User: A tryptophan sits amid the helices of this site on an ABM domain-containing protein from Mycoplasmopsis, and a nanobody is the binder.

Target: MIYAIFRKVKIKLESKSIFEKTVSLWIDEVKKEEYNLSFDGYWVNDNTFIFMERWSTLEKYKKFAKKEEVILQWKSLAKYFSEEIKTYEGNTIC

Starting nanobody: QVQLQESGGGLVQAGGSLRLSCAASGNLSSLGLIGWYRQAPGKEREFVAAIAFDGFTSYADSVKGRFTISRDNAKNTVYLQMNSLKPEDTAVYYCASSLGRYWGQGTQVTVSS

Modelled complex:
Amino acid sequence: MIYAIFRKVKIKLESKSIFEKTVSLWIDEVKKEEYNLSFDGYWVNDNTFIFMERWSTLEKYKKFAKKEEVILQWKSLAKYFSEEIKTYEGNTIC
Amino acid sequence: QVQLQESGGGLVQAGGSLRLSCAASGNLSSLGLIGWYRQAPGKEREFVAAIAFDGFTSYADSVKGRFTISRDNAKNTVYLQMNSLKPEDTAVYYCASSLGRYWGQGTQVTVSS
């Protein structure tokens, strides 16, 4: 079993360019983590962006997610959201 | 490979100021978030401040209002302006990037009463 995280965000249209640059750097950094299995981001329309993350275990993800640098980066990204982030997460059944 | 070099530490009286610099050998803007940490003798390393790629900042409660972090991507340098220094601020100060994968050698800050 692995731990999967899905996040749906709405991005302010005027911030789309800076958001893409910032999130691309973030994704590249997180993918270097030993226990990150994948991290993908993509647009589903003009203002809706999806994050998809896979981590080896919930415990490894929680240890990563509580780092001050990680919390800061999500706060920085949140400046570009037009709505509250929607997150769905859990262990895979396989 | 990124290398980080701190400078600007020294001895200062309580109430004084110091400005630390963290110079990067690689492209600082490609590293995203940069943080300052400190470690006093016999204590664990603690977070001091961090600055995100877009300039968004965060501070430990113990330094809010006294310390200011900034970055100059053109000079590949991050700064920590430390004002109203207290003896409790005495520590080796480190900068770090890439979520703690790259660390500087540290610079000593000593605040006398």

How should I read the changes?

Model: Structures and binding outcomes alike are a model's predictions, not measurements. Numbering is sequential along each chain, with no antibody scheme. Changed residues belong to the nanobody, and their contact partners to the target.

User: In CDR3, L99 rests against the target's W26 and F64. Does L99G lower predicted binding?

Model: Yes, it drops. Glycine makes a backbone hydrogen bond to K67, but probably cannot make up for the lost aromatic contacts.

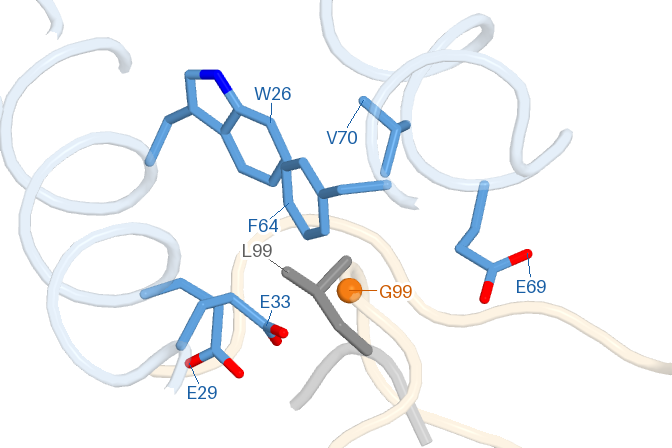
L99G near target W26 and F64, with the old side chain gray, the new residue orange and the target blue. Only one of the repeated predictions is pictured each time, with dashes for its possible hydrogen bonds; the discussion ignores those that don't recur across predictions.

User: F56 in CDR2 lies against L72, K75, S76 and K79. True or false: F56T weakens predicted binding.

Model: False, it improves. Threonine still reaches L72, K75 and S76 and hydrogen-bonds to K79, so a small hydroxyl seems to suit this partly polar surface. This becomes the working design.

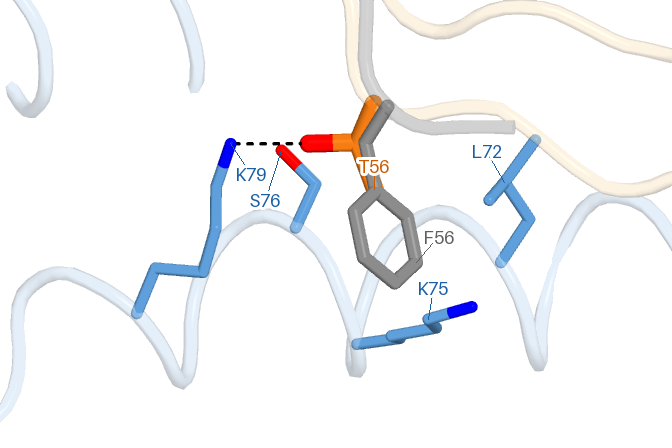
F56T beside target L72, K75, S76 and K79.

User: Any predicted penalty from L99I, where leucine touches W26, F64 and E69?

Model: None, and no bonus either. Isoleucine meets W26, E29 and F64, apparently supplying enough hydrophobic bulk. Leucine stays.

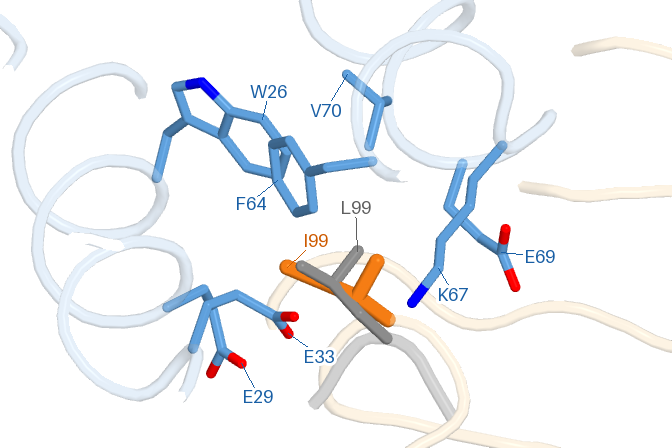
L99I near target W26, E29 and F64.

User: G32 has no stable contact, A52 grazes L72, Q73 and S76, and S98 grazes E29. Does modelled binding fall with G32L/A52V/S98R?

Model: No, it holds steady, and the changes are left behind. L32 finds no lasting partner, V52 settles against L72 and S76, and R98 meets E29 but nears the target's positive K32. Gains and costs may cancel.

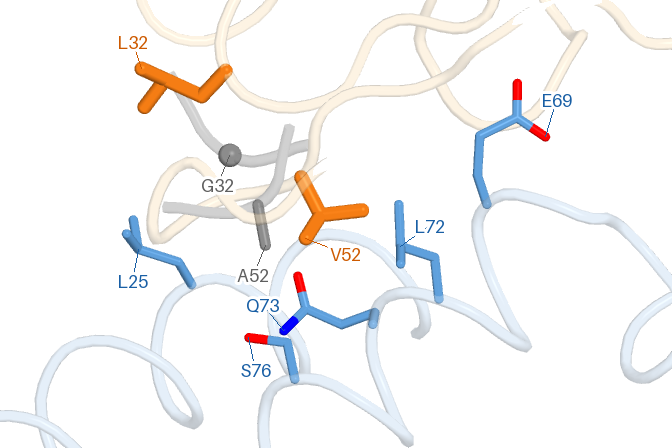
A52V and G32L with target L25, L72 and S76.

User: L31 skims L25, L33 contacts W26, E69, L72 and Q73, and F53 has no steady partner. True or false: L31A/L33E/F53L is predicted to bind less well.

Model: True. A31 only brushes E29, L53 remains unengaged, and the nanobody's E33 keeps just E69. Pairing glutamates may be costly, though no change is isolated.

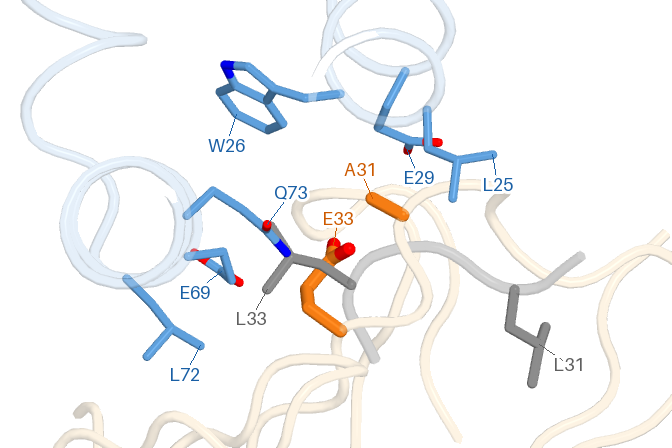
L33E and L31A near target W26, E29 and E69.

User: A52 lightly touches L72, Q73 and S76, as S58 does L72 and S98 does E29. Any computed penalty from A52N/S58Y/S98K?

Model: Yes, a large one. N52 hydrogen-bonds to Q73 and S76, Y58 bonds to the S76 backbone, and K98 meets E29 near K32. Meanwhile, the nanobody's D54 loses its S76 bond, and T56 loses L72 and K75. The larger CDR2 residues may displace useful neighbors.

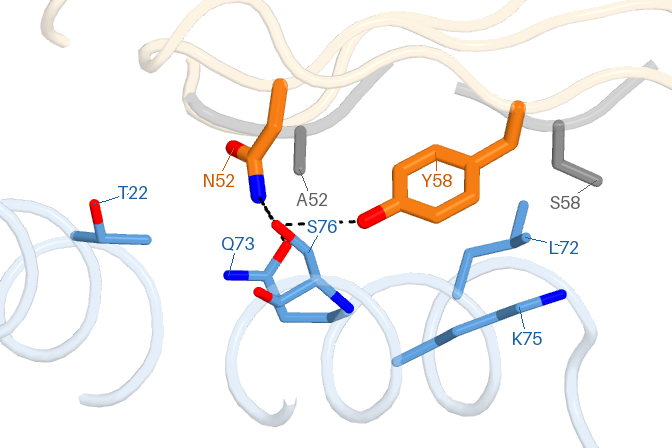
S58Y and A52N against target L72, Q73, K75 and S76.

User: D54 hydrogen-bonds to S76 and forms a salt bridge with K79. Does predicted binding drop with D54E?

Model: Yes. Both interactions survive, so the contacts don't explain it. The extra methylene may fit less comfortably.

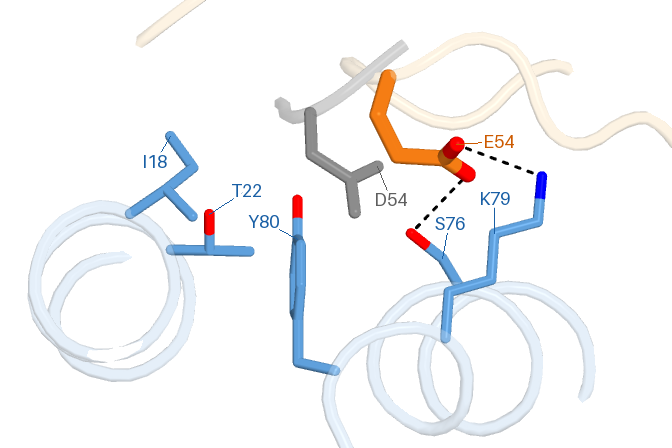
D54E near target S76, K79 and Y80.

User: True or false: D54P, at that same partner of S76 and K79, lowers expected binding.

Model: True, and sharply. Proline loses both interactions and only grazes T22 and Y80. Its ring offers no polar group and may also distort the loop.

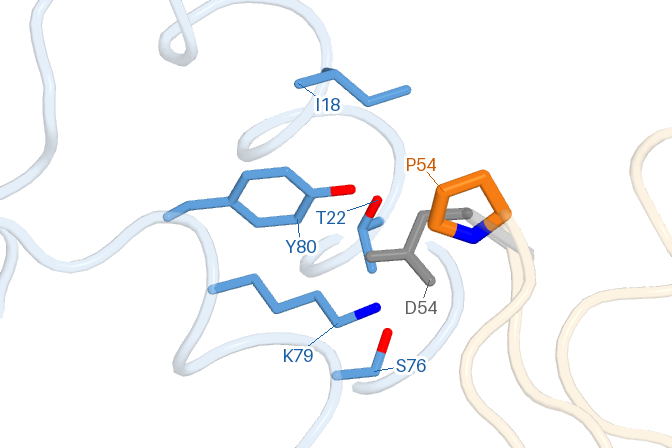
D54P with target T22, S76, K79 and Y80.

User: S58 just reaches L72. Any predicted cost to S58D?

Model: None, nor any gain, so it isn't kept. Aspartate leans on L72 but approaches the negative E68, which may offset the closer fit.

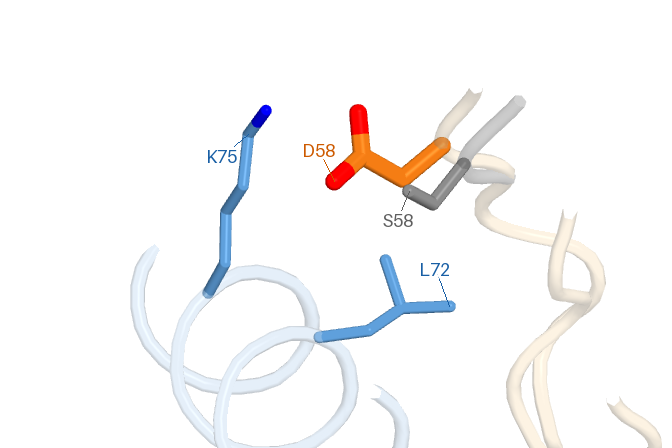
S58D beside target L72 and K75.

User: Does modelled binding fall with L33A, where the CDR1 leucine touches W26, E69, L72 and Q73?

Model: No, it stays level, and leucine is retained. Alanine keeps only E69, but the nanobody's L31 picks up T22 and hydrogen-bonds through its backbone to Q73, possibly compensating.

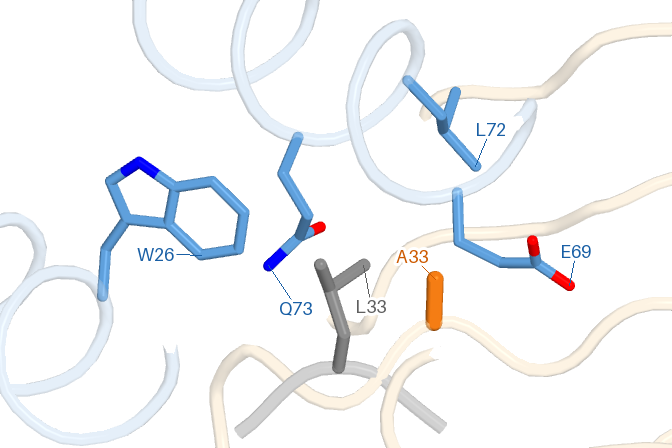
L33A near target W26, E69, L72 and Q73.

User: G32 and G100 lack stable contacts, while D54 engages S76 and K79. True or false: G32A/D54N/G100R reduces predicted binding.

Model: False, it rises, making this the working design. A32 brushes L25, and N54 gives up the salt bridge but hydrogen-bonds to Y80 and to the side chain and backbone of S76. R100 forms salt bridges with E68 and E69. Matching that acidic pair plausibly helps, though the credit can't be divided.

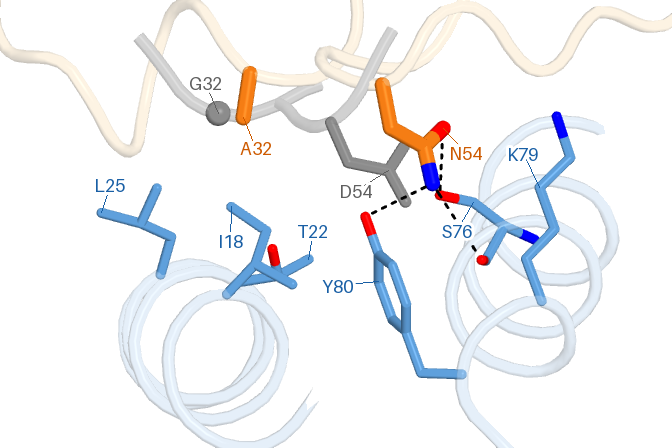
D54N and G32A with target L25, S76, K79 and Y80.

User: F53 has no lasting contact, and S58 now rests on L72. Any computed penalty from F53V/S58G?

Model: None, it's a bonus, and both changes join the working design. V53 sits against L25, G58 only skims L72, and the nanobody's L99 gains V30. Smaller side chains may let the loops seat better.

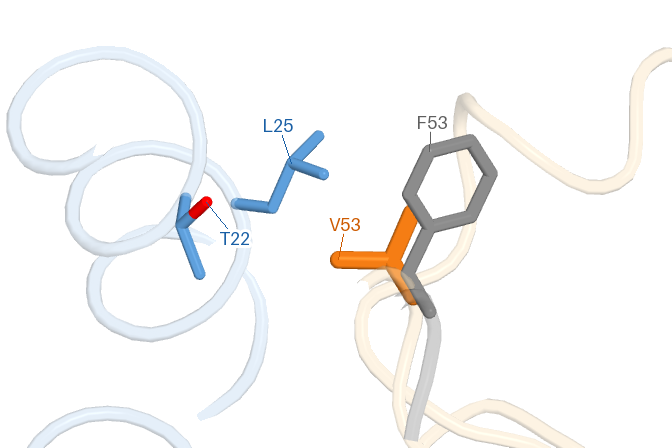
F53V near target T22 and L25.

User: S30 grazes L25, I51 grazes L72, and R100 pairs with E68 and E69. Does predicted binding drop with S30E/I51V/R100H?

Model: Yes, steeply. E30 and V51 keep those faint contacts, while H100 holds nothing steadily. Histidine is shorter and mostly neutral, so the lost salt bridges are the likeliest cause.

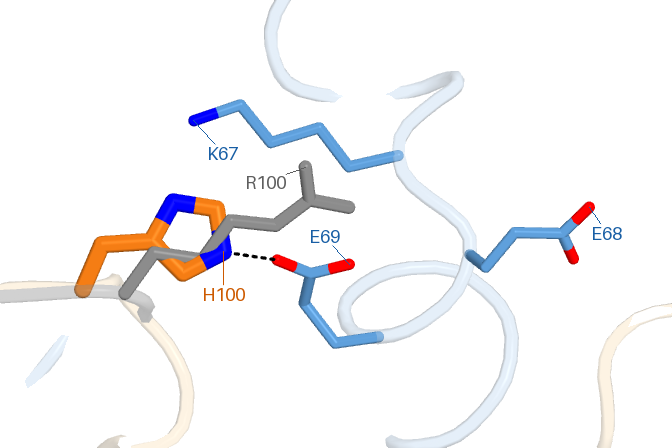
R100H beside target K67, E68 and E69.

User: L31 brushes L25 and E29. True or false: L31V weakens expected binding.

Model: False, it is about the same. Valine brushes the same pair, suggesting a peripheral position. Leucine stays.

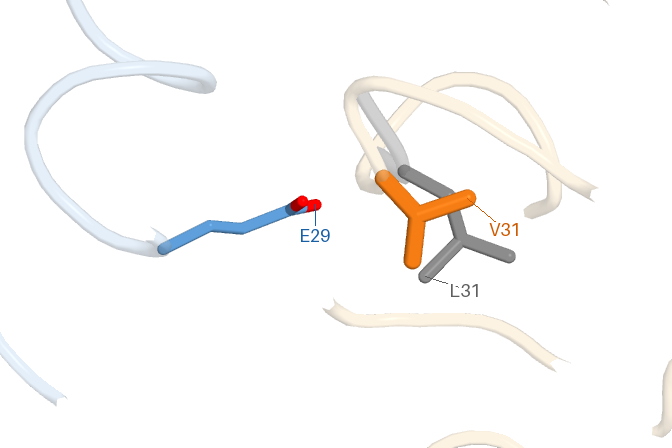
L31V near target E29.

User: R100 bridges to E68 and E69. R101 bonds to the E29 backbone, touches K32 and pairs with E33. Any predicted penalty from R100K/R101G?

Model: Yes. K100 lies against E29, away from the acidic pair, and G101 has no stable partner. Losing both arginines' salt bridges probably outweighs keeping one positive charge.

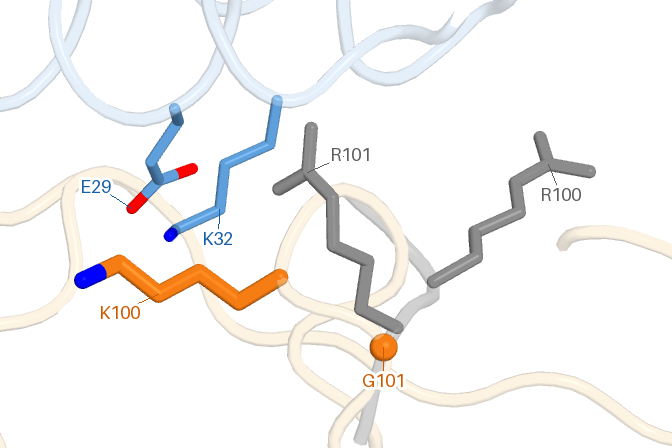
R100K/R101G near target E29 and K32, with the old binder laid onto the new pose.

User: L99 now contacts W26, E29, V30, E33 and F64. Does modelled binding decline with L99V?

Model: Yes. Valine keeps all but V30, and the nanobody's R100 loses its bridge to E68. One carbon short of leucine or isoleucine, it may underfill the patch.

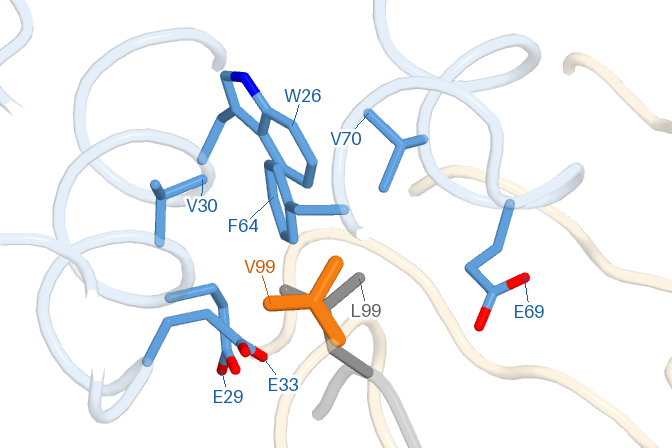
L99V among target W26, V30 and F64.

User: A32 now touches L25, W26 and E29. T56 lies along L72, K75 and S76 and bonds to K79, while R101 engages E29, K32 and E33. True or false: A32L/T56Q/R101H lowers predicted binding.

Model: True. L32 meets L25, W26 and Q73 but lacks alanine's backbone bond to E29. Q56 loses K79, and H101 merely grazes K32 and E33. Any of these polar losses could contribute.

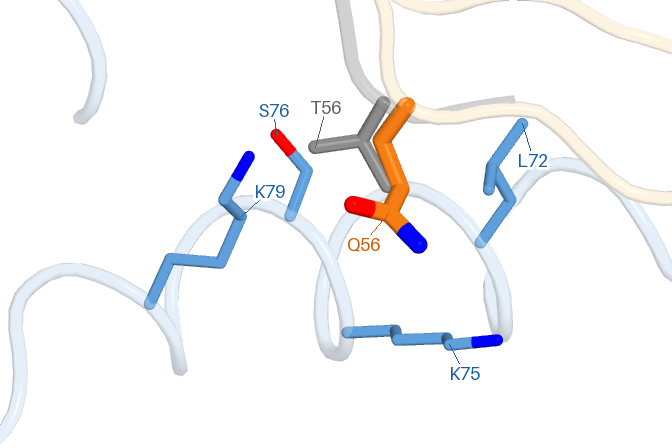
T56Q beside target L72, K75, S76 and K79.

User: N54 hydrogen-bonds to S76 and Y80, and T57 skims L72 and K75. Any computed cost to N54D/T57I?

Model: None, and no benefit, so neither is kept. D54 bonds to S76 and Y80 and regains the K79 salt bridge, I57 skims L72, and the nanobody's T56 loses K75 and K79. Either short polar residue seems workable at 54.

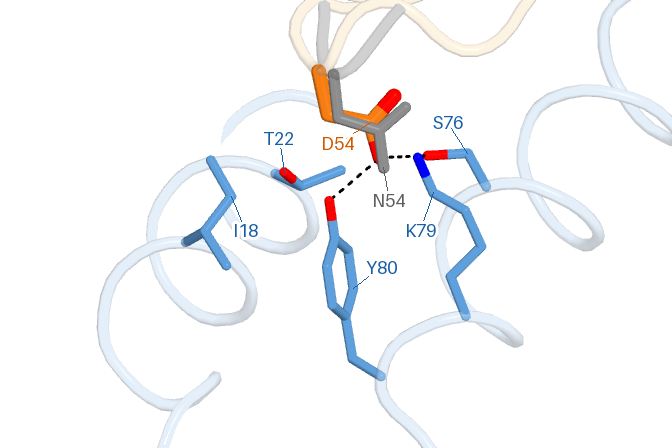
N54D near target S76, K79 and Y80.

User: V53 rests on L25, G58 grazes L72, and L99 covers W26, E29, V30, E33 and F64. Does predicted binding drop with V53G/G58R/L99I?

Model: No, it holds steady, and the working design stands. G53 loses L25, I99 keeps all but E33, and R58 lies along I71 and L72. R58 also forms a salt bridge with E68 as the nanobody's R100 loses its own, perhaps an even trade.

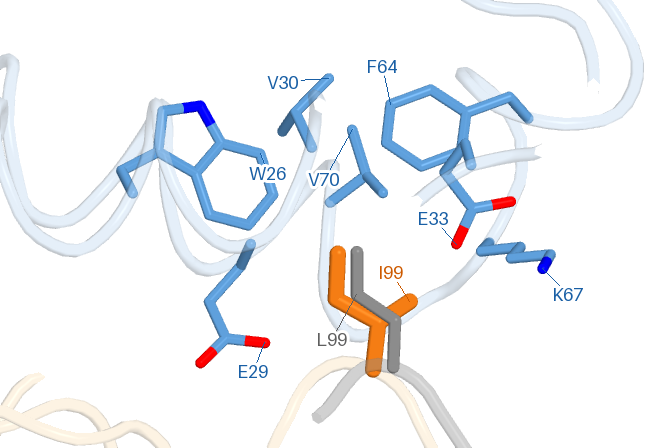
L99I among target W26, V30 and F64.

User: Which design comes out best, and what does this target want?

Model: The one carrying G32A/F53V/D54N/F56T/S58G/G100R, with a confidently modelled interface and far better predicted binding than the start.

Final nanobody: QVQLQESGGGLVQAGGSLRLSCAASGNLSSLALIGWYRQAPGKEREFVAAIAVNGTTGYADSVKGRFTISRDNAKNTVYLQMNSLKPEDTAVYYCASSLRRYWGQGTQVTVSS

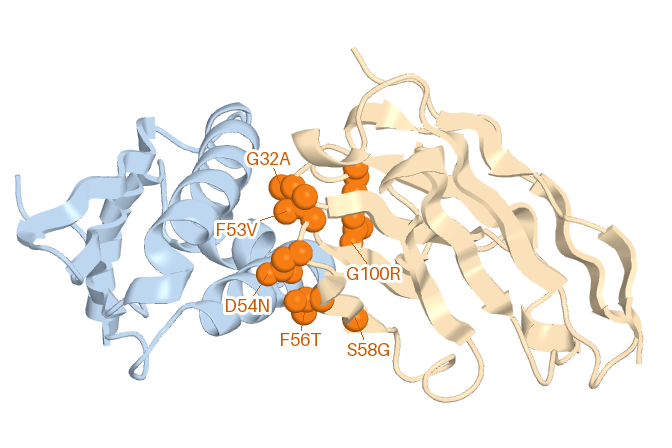
The whole final complex, with the target pale blue, the nanobody pale orange and side chains that differ from the start as orange spheres.

The predictions favor leucine or isoleucine at nanobody position 99, against the target's W26 and F64. Beside it they favor arginines at 100 and 101, reaching the target's E68, E69 and E33, though both are tested only in combined changes. Framework residues Y37 and F47 also meet the E68 and E69 patch, but are never varied.

In CDR2, they favor asparagine or aspartate at 54 for the target's S76 and Y80, and threonine at 56 for K79. The best design also has small residues at 32, 53 and 58, whose separate contributions are unresolved.

They argue against glycine or valine at 99, glutamate or proline at 54, and designs that give up the CDR3 arginines or combine A52N/S58Y/S98K, where new contacts come at the expense of established ones.